Scientist: What is the starting design, and how does it sit on its target? I have a 115-residue nanobody against a YD repeat-containing protein from Paenibacillus.

The target sequence, possibly a single domain, is: MVKATGEGKTVTYSYNGDGLLYERTEGEQTIRYYYDEEAKLMAEAIVTSGKAELTYVYIYDLYGQL

The starting nanobody is: EVQLVESGGGLVQAGESLRLSCAASGSTDDIDFSGWYRQPPGKQREGVAIISTSSRTFYAESVKGRFAISKANAKNTVYLQMNSLRPEDTAVYYCKVWQEPHSYWGQGTQVTVSS

Co-folded model of the target and the binder:
Amino acid sequence: MVKATGEGKTVTYSYNGDGLLYERTEGEQTIRYYYDEEAKLMAEAIVTSGKAELTYVYIYDLYGQL
Amino acid sequence: EVQLVESGGGLVQAGESLRLSCAASGSTDDIDFSGWYRQPPGKQREGVAIISTSSRTFYAESVKGRFAISKANAKNTVYLQMNSLRPEDTAVYYCKVWQEPHSYWGQGTQVTVSS
Repeated sequence: MVKATGEGKTVTYSYNGDGLLYERTEGEQTIRYYYDEEAKLMAEAIVTSGKAELTYVYIYDLYGQL
Repeated sequence: EVQLVESGGGLVQAGESLRLSCAASGSTDDIDFSGWYRQPPGKQREGVAIISTSSRTFYAESVKGRFAISKANAKNTVYLQMNSLRPEDTAVYYCKVWQEPHSYWGQGTQVTVSS
């Protein structure tokens, strides 16, 4: 977990076992990042009380394009 | 741990419909979201549709308007209704669930669409 503080803000970062950004917490909001087997970002969620609600989903075509 | 079993694949003619099912068992209470992927012959696996726990749906552009993802929480089952099928939709279809910190794949079900 990595913590950065500036201008009265605290931002916390955590990373998954592959070293990719897993969660970012700023204030009371936590964003979780999901990756496919090629380590490409495929979804983001807002996490509240341990529950993830998807906000963005990235579906890549056969050529790896959104 | 979650186990996934797909069903509903088969051989159909272009223009016909199929409905795929993905039944989940095991520790299913905290699944974050679910989806369908497909692997066409000789190609890489690609995303098809995703459904969130709040039933928000997301689709690949190539299937919008033809495919519909849904779920029945009481049955721990996710569905893919595939309408207006085309030969290009021929693939092995896989369901996938995300359950932090893991994800799980089914074994796949073959869908073949002949012209």

Colleague: All the structures and binding effects here are computed, so none should be taken as a laboratory result. Numbering runs sequentially along each chain, with no antibody scheme.

The nanobody lies across the target's strands. In CDR1, D32 forms a salt bridge with target R32, and F33 rests against target Y34, M42 and L54. CDR2 covers target E53, L54 and V57, while CDR3 reaches target Y22, R32, E37 and M42. The framework joins in through W105, against target E37, and P40, K43 and E46, around target L62. This design is our first reference, and each variant is compared with the best design so far.

Scientist: What does F33->I in CDR1 do?

Colleague: It is predicted to weaken binding greatly. Phenylalanine lies against target Y34, M42 and L54, whereas the isoleucine variant has no reliable placement. A branched aliphatic side chain may be a poor substitute for a flat ring on this hydrophobic patch.

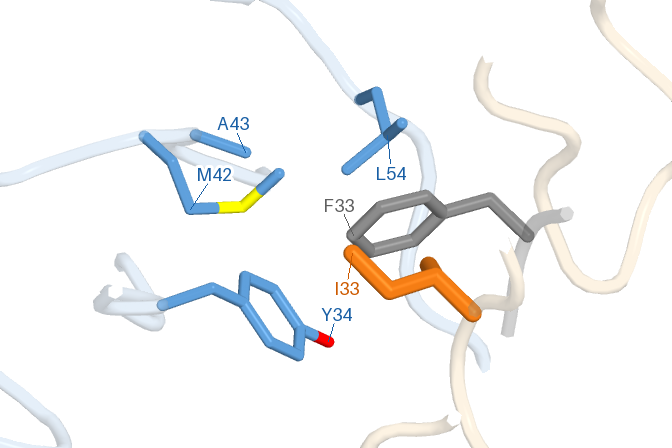
F33->I is shown with the old side chain in gray, the new one in orange, and target Y34, M42, A43 and L54 in blue. The close-ups each come from a single predicted structure, whose polar contacts are dashed; the description keeps to bonds found in a majority of the models.

Scientist: And F58->L, in CDR2?

Colleague: Predicted binding weakens sharply. The ring covers target L54 and V57, and with leucine the binding arrangement becomes uncertain. Leucine is also hydrophobic, so that property alone seems insufficient.

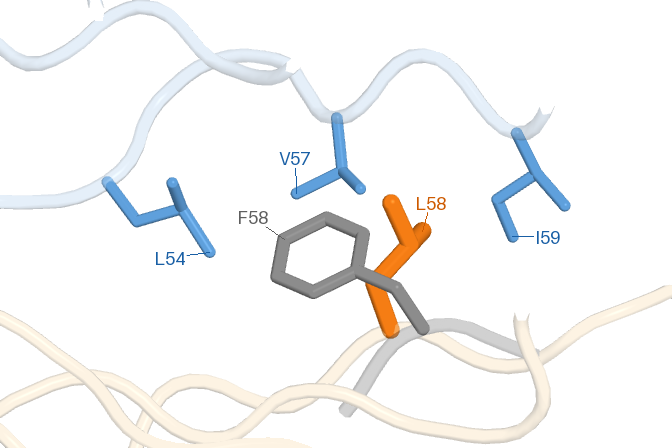
F58->L is shown beside target L54, V57 and I59.

Scientist: What about F58->R?

Colleague: This too is predicted to weaken binding greatly, with no dependable pose to inspect. A flexible, charged side chain probably suits the nonpolar surface of target L54 and V57 less well than the ring does.

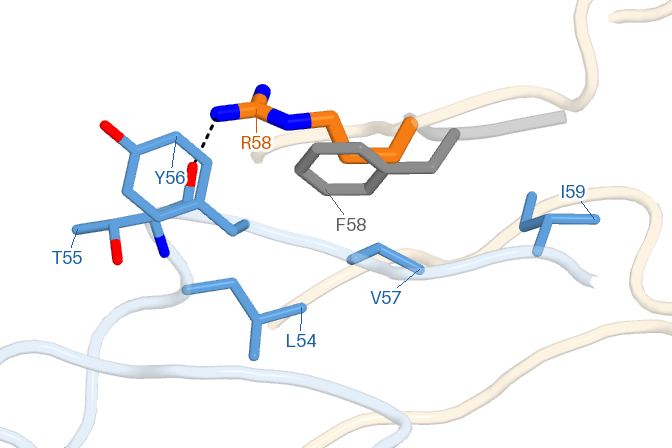
F58->R appears with target L54, T55, Y56, V57 and I59.

Scientist: How does E100->G in CDR3 fare?

Colleague: It is predicted to strengthen binding, and this variant becomes the reference. Glutamate hydrogen-bonds to target Y22 and leans on Y22 and R32, while glycine only grazes that area. Other contacts appear, however: binder P101 meets target Y22, F33 reaches target A43, and E46 hydrogen-bonds to the backbone of target L62. Removing the side chain may let the loop settle more comfortably.

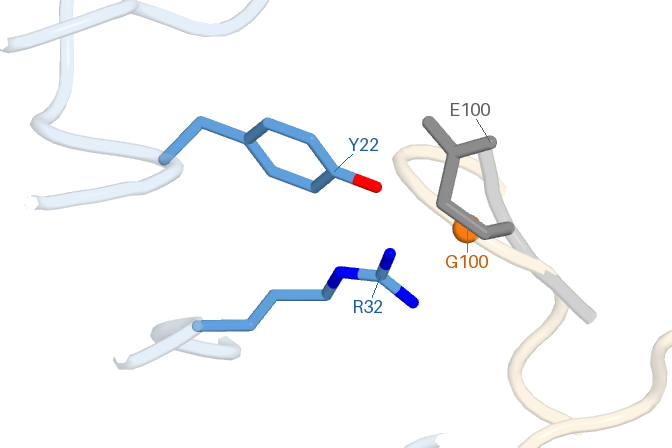
E100->G is shown near target Y22 and R32.

Scientist: With G100 in place, what does W98->M in CDR3 do?

Colleague: The substitution is predicted to weaken binding. Tryptophan spans target Y34 and M42 in the reference, but methionine keeps only Y34. Binder S103 gains a hydrogen bond to target E37, while E46 loses its bond to target L62. The broad indole ring probably fills this site better.

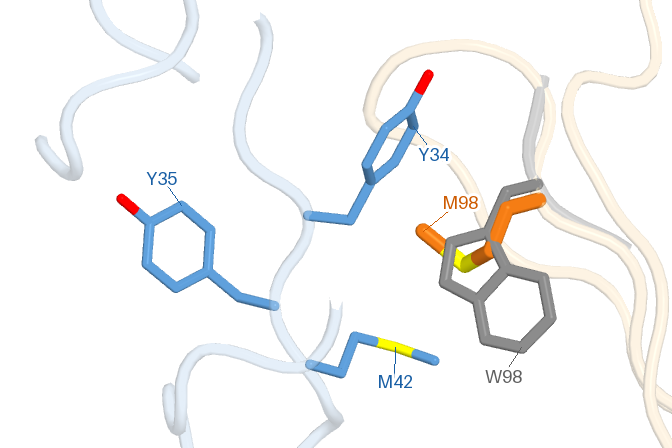
W98->M appears alongside target Y34, Y35 and M42.

Scientist: What happens with S54->D in CDR2?

Colleague: Binding is predicted to weaken. Serine hydrogen-bonds to target E53, whereas aspartate finds no lasting contact, and the bond from binder E46 to target L62 also goes. Repulsion between aspartate and E53, both negative, is a plausible cause.

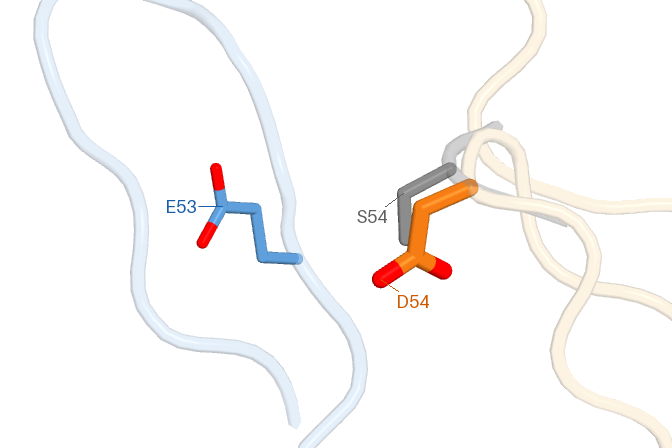
S54->D is shown with target E53.

Scientist: And D32->F, in CDR1?

Colleague: That is predicted to weaken binding severely. Aspartate makes the salt bridge with target R32, hydrogen-bonds to target Y34 and sits against Y34 and A52. Phenylalanine can supply neither polar interaction, which may be why the variant cannot be placed with confidence.

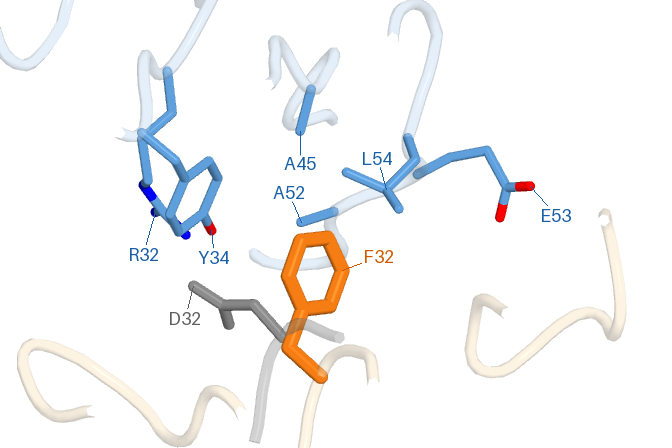
D32->F is drawn among target residues including R32, Y34 and A52.

Scientist: What about S103->A in CDR3?

Colleague: Predicted binding is essentially unchanged, so the reference keeps serine. It only brushes target E37, and alanine makes no consistent contact, suggesting that the hydroxyl contributes little.

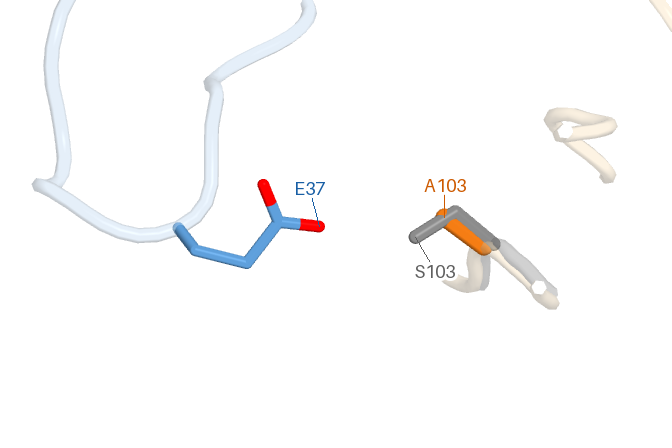
S103->A is shown near target E37.

Scientist: How does W98->F compare with the reference?

Colleague: It is predicted to weaken binding. Phenylalanine still touches target Y34 and M42, although framework P40 loses contact with target L62. The local contacts do not explain the drop, but the smaller ring may cover the same partners less fully.

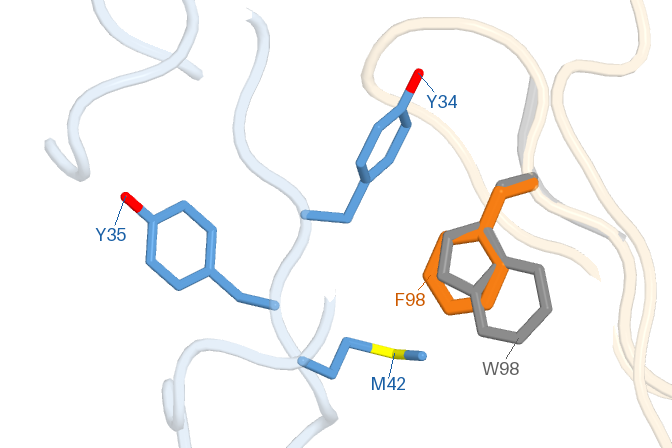
W98->F appears with target Y34, Y35 and M42.

Scientist: What does T53->R do in CDR2?

Colleague: Binding is predicted to strengthen, so R53 joins G100 in the reference. Threonine hardly reaches target A52 and E53. Arginine lies along target K51 and hydrogen-bonds to the backbone of A52, and the backbone of binder S54 gains a bond to target E53. These gains apparently outweigh both the like charge of K51 and the loss of contact between binder P40 and target L62.

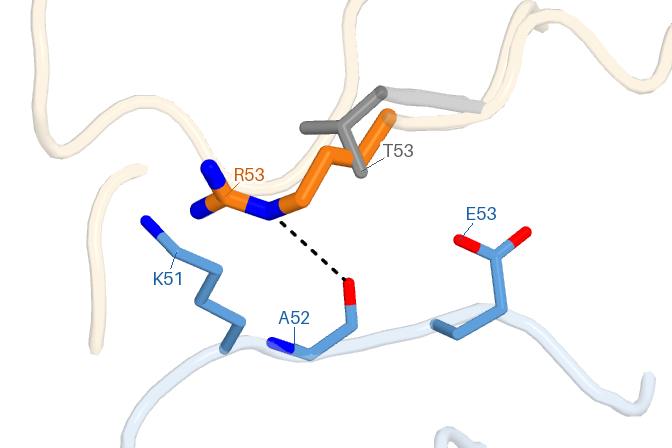
T53->R is shown beside target K51, A52 and E53.

Scientist: On that background, what about F58->Y?

Colleague: It leaves predicted binding about the same and is not carried forward. Both rings rest on target V57. Taken with the leucine and arginine variants, this suggests that the aromatic ring matters and an added hydroxyl is tolerated.

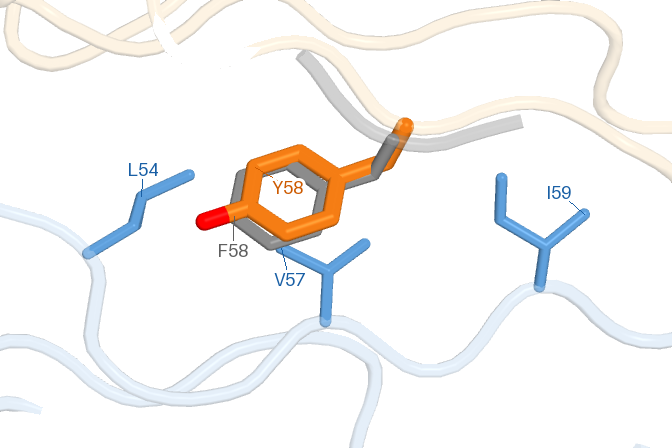
F58->Y appears with target L54, V57 and I59.

Scientist: And G100->Y?

Colleague: Tyrosine is predicted to weaken binding. It presses against target Y22 and R32, which glycine only skims, but binder P101 loses its contact with Y22. As with glutamate, a sizeable side chain here seems to make its own contacts at the expense of its neighbor's fit.

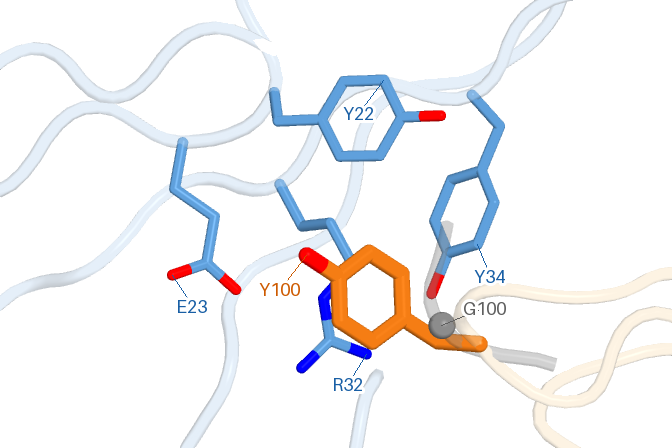
G100->Y is shown with target Y22, E23, R32 and Y34.

Scientist: What comes of W98->S?

Colleague: Predicted binding weakens. Serine retains tryptophan's contact with target Y34 but not M42. Binder I50 also leaves target V57, and target E37 loses both its salt bridge to K96 and its hydrogen bond to W105. The large ring may help hold the surrounding interface in position.

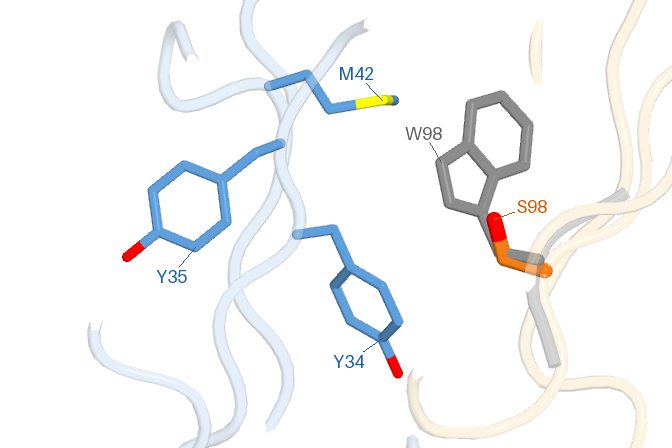
W98->S is drawn beside target Y34, Y35 and M42.

Scientist: How about I50->R in CDR2?

Colleague: It is predicted to weaken binding greatly. Arginine keeps isoleucine's contact with target V57 and adds M42, while binder F33 loses target A43. A long, charged side chain is probably costly among these hydrophobic residues, even though it touches more of them.

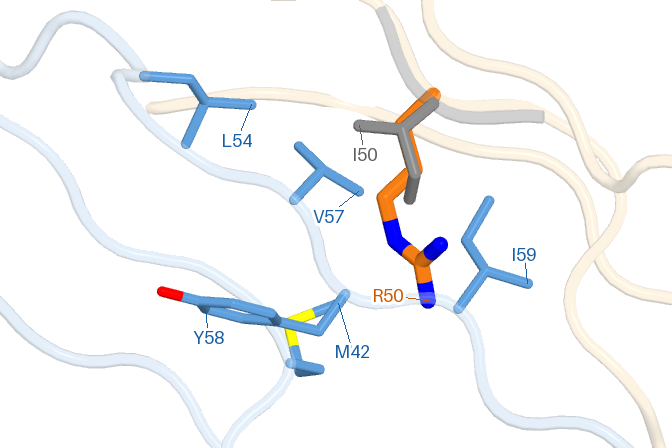
I50->R appears among target M42, L54, V57, Y58 and I59.

Scientist: What does S52->H do in the same loop?

Colleague: Binding is predicted to weaken sharply. In the reference, serine hydrogen-bonds to target E53 and tucks against L54. The histidine variant has no trustworthy pose, so crowding by its larger ring is only a possible explanation.

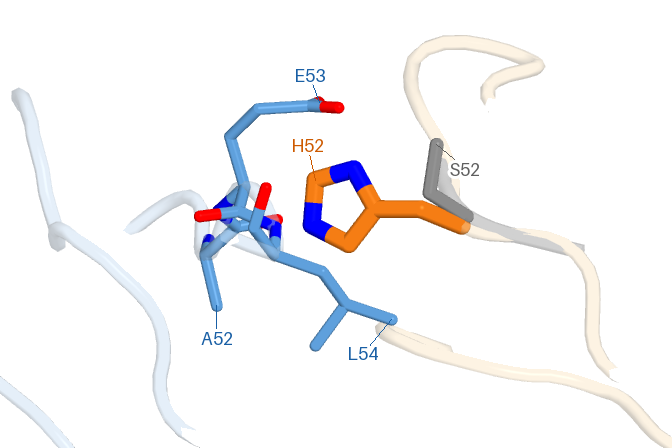
S52->H is laid onto the reference's pose, with target A52, E53 and L54.

Scientist: And Y59->F, also in CDR2?

Colleague: Predicted binding holds steady, and the reference stays as it is. Either ring makes only glancing contact with target I59, so the hydroxyl appears dispensable.

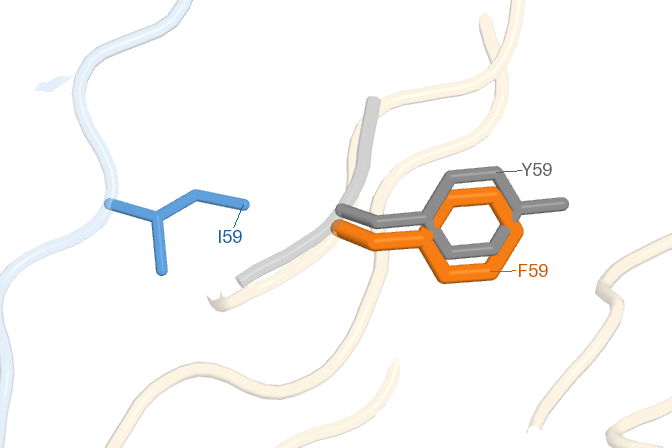
Y59->F is shown near target I59.

Scientist: What happens with I50->N?

Colleague: Little change in binding is predicted, so isoleucine stays. Asparagine also touches target V57. Binder F58 gains contact with target T55, while K43 and E46 lose target L62. This position apparently accepts a neutral polar residue of similar size, which points to length or charge as arginine's problem.

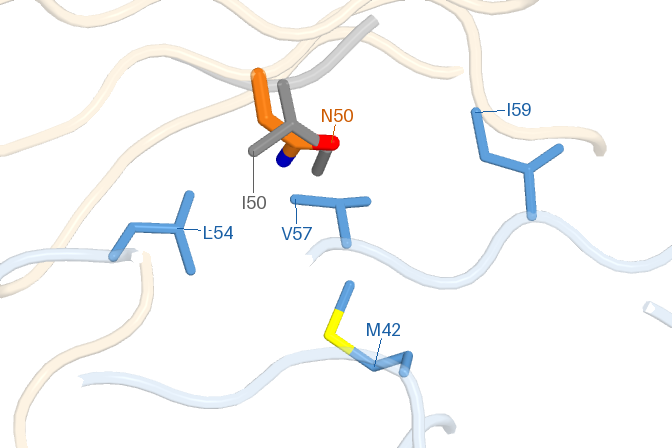
I50->N appears with target M42, L54, V57 and I59.

Scientist: How does F33->M fare?

Colleague: It is predicted to weaken binding greatly. Methionine touches the same target residues as phenylalanine, namely Y34, M42, A43 and L54. Yet binder R53 loses its hydrogen bond to target A52, and the backbone of S54 loses its bond to target E53. The rigid ring may seat the nanobody in a way that neither methionine nor isoleucine reproduces.

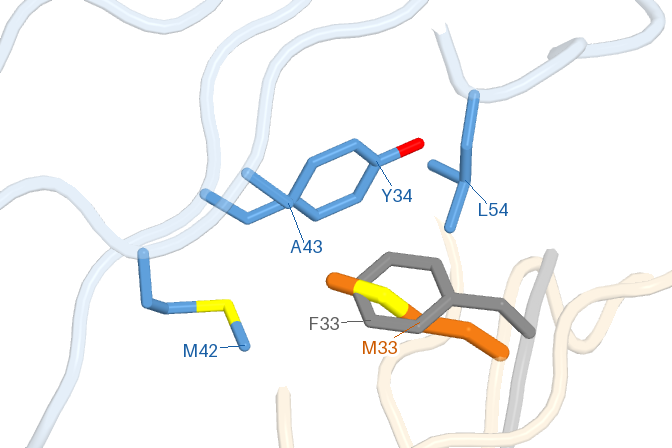
F33->M is shown against target Y34, M42, A43 and L54.

Scientist: Which design comes out best overall?

Colleague: The one carrying E100->G and T53->R. Together they are predicted to strengthen binding greatly over the start, although the modelled interface is only moderately confident.

Its sequence is: EVQLVESGGGLVQAGESLRLSCAASGSTDDIDFSGWYRQPPGKQREGVAIISRSSRTFYAESVKGRFAISKANAKNTVYLQMNSLRPEDTAVYYCKVWQGPHSYWGQGTQVTVSS

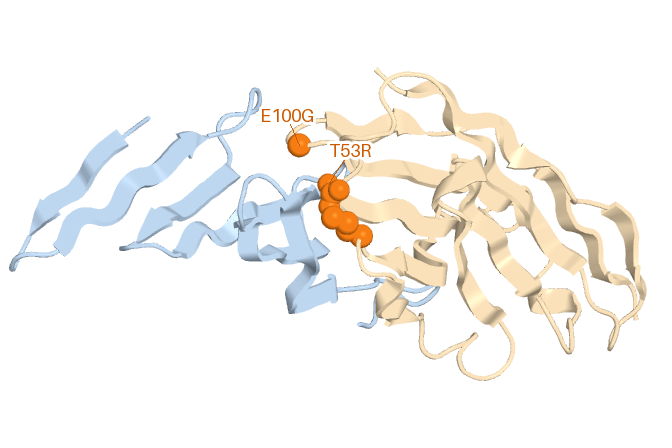
The whole final complex shows the target in pale blue and the binder in pale orange, with orange spheres marking T53->R and E100->G.

Scientist: So what does this target want from a binder?

Colleague: The predictions favor aromatic side chains over its hydrophobic strand surface: F33 on target Y34, M42, A43 and L54, W98 on target Y34 and M42, and phenylalanine or tyrosine at binder position 58 on target V57.

Around that center, they favor well-placed polar groups. Binder D32 pairs with target R32 and Y34, the small serines S52 and S54 bond to target E53, and R53 reaches the backbone of target A52. Glycine is preferred at binder position 100, where it seems to let P101 meet target Y22. Binder K96 and W105 engage target E37, and K43 and E46 touch target L62, but no variant substitutes them.

On the binder, the predictions argue against removing the rings at 33 and 58, shrinking W98, or trading D32 for a hydrophobic ring. They also disfavor bulk at 52 or 100, a negative charge at 54, and arginine at 50, where isoleucine and asparagine serve about equally well.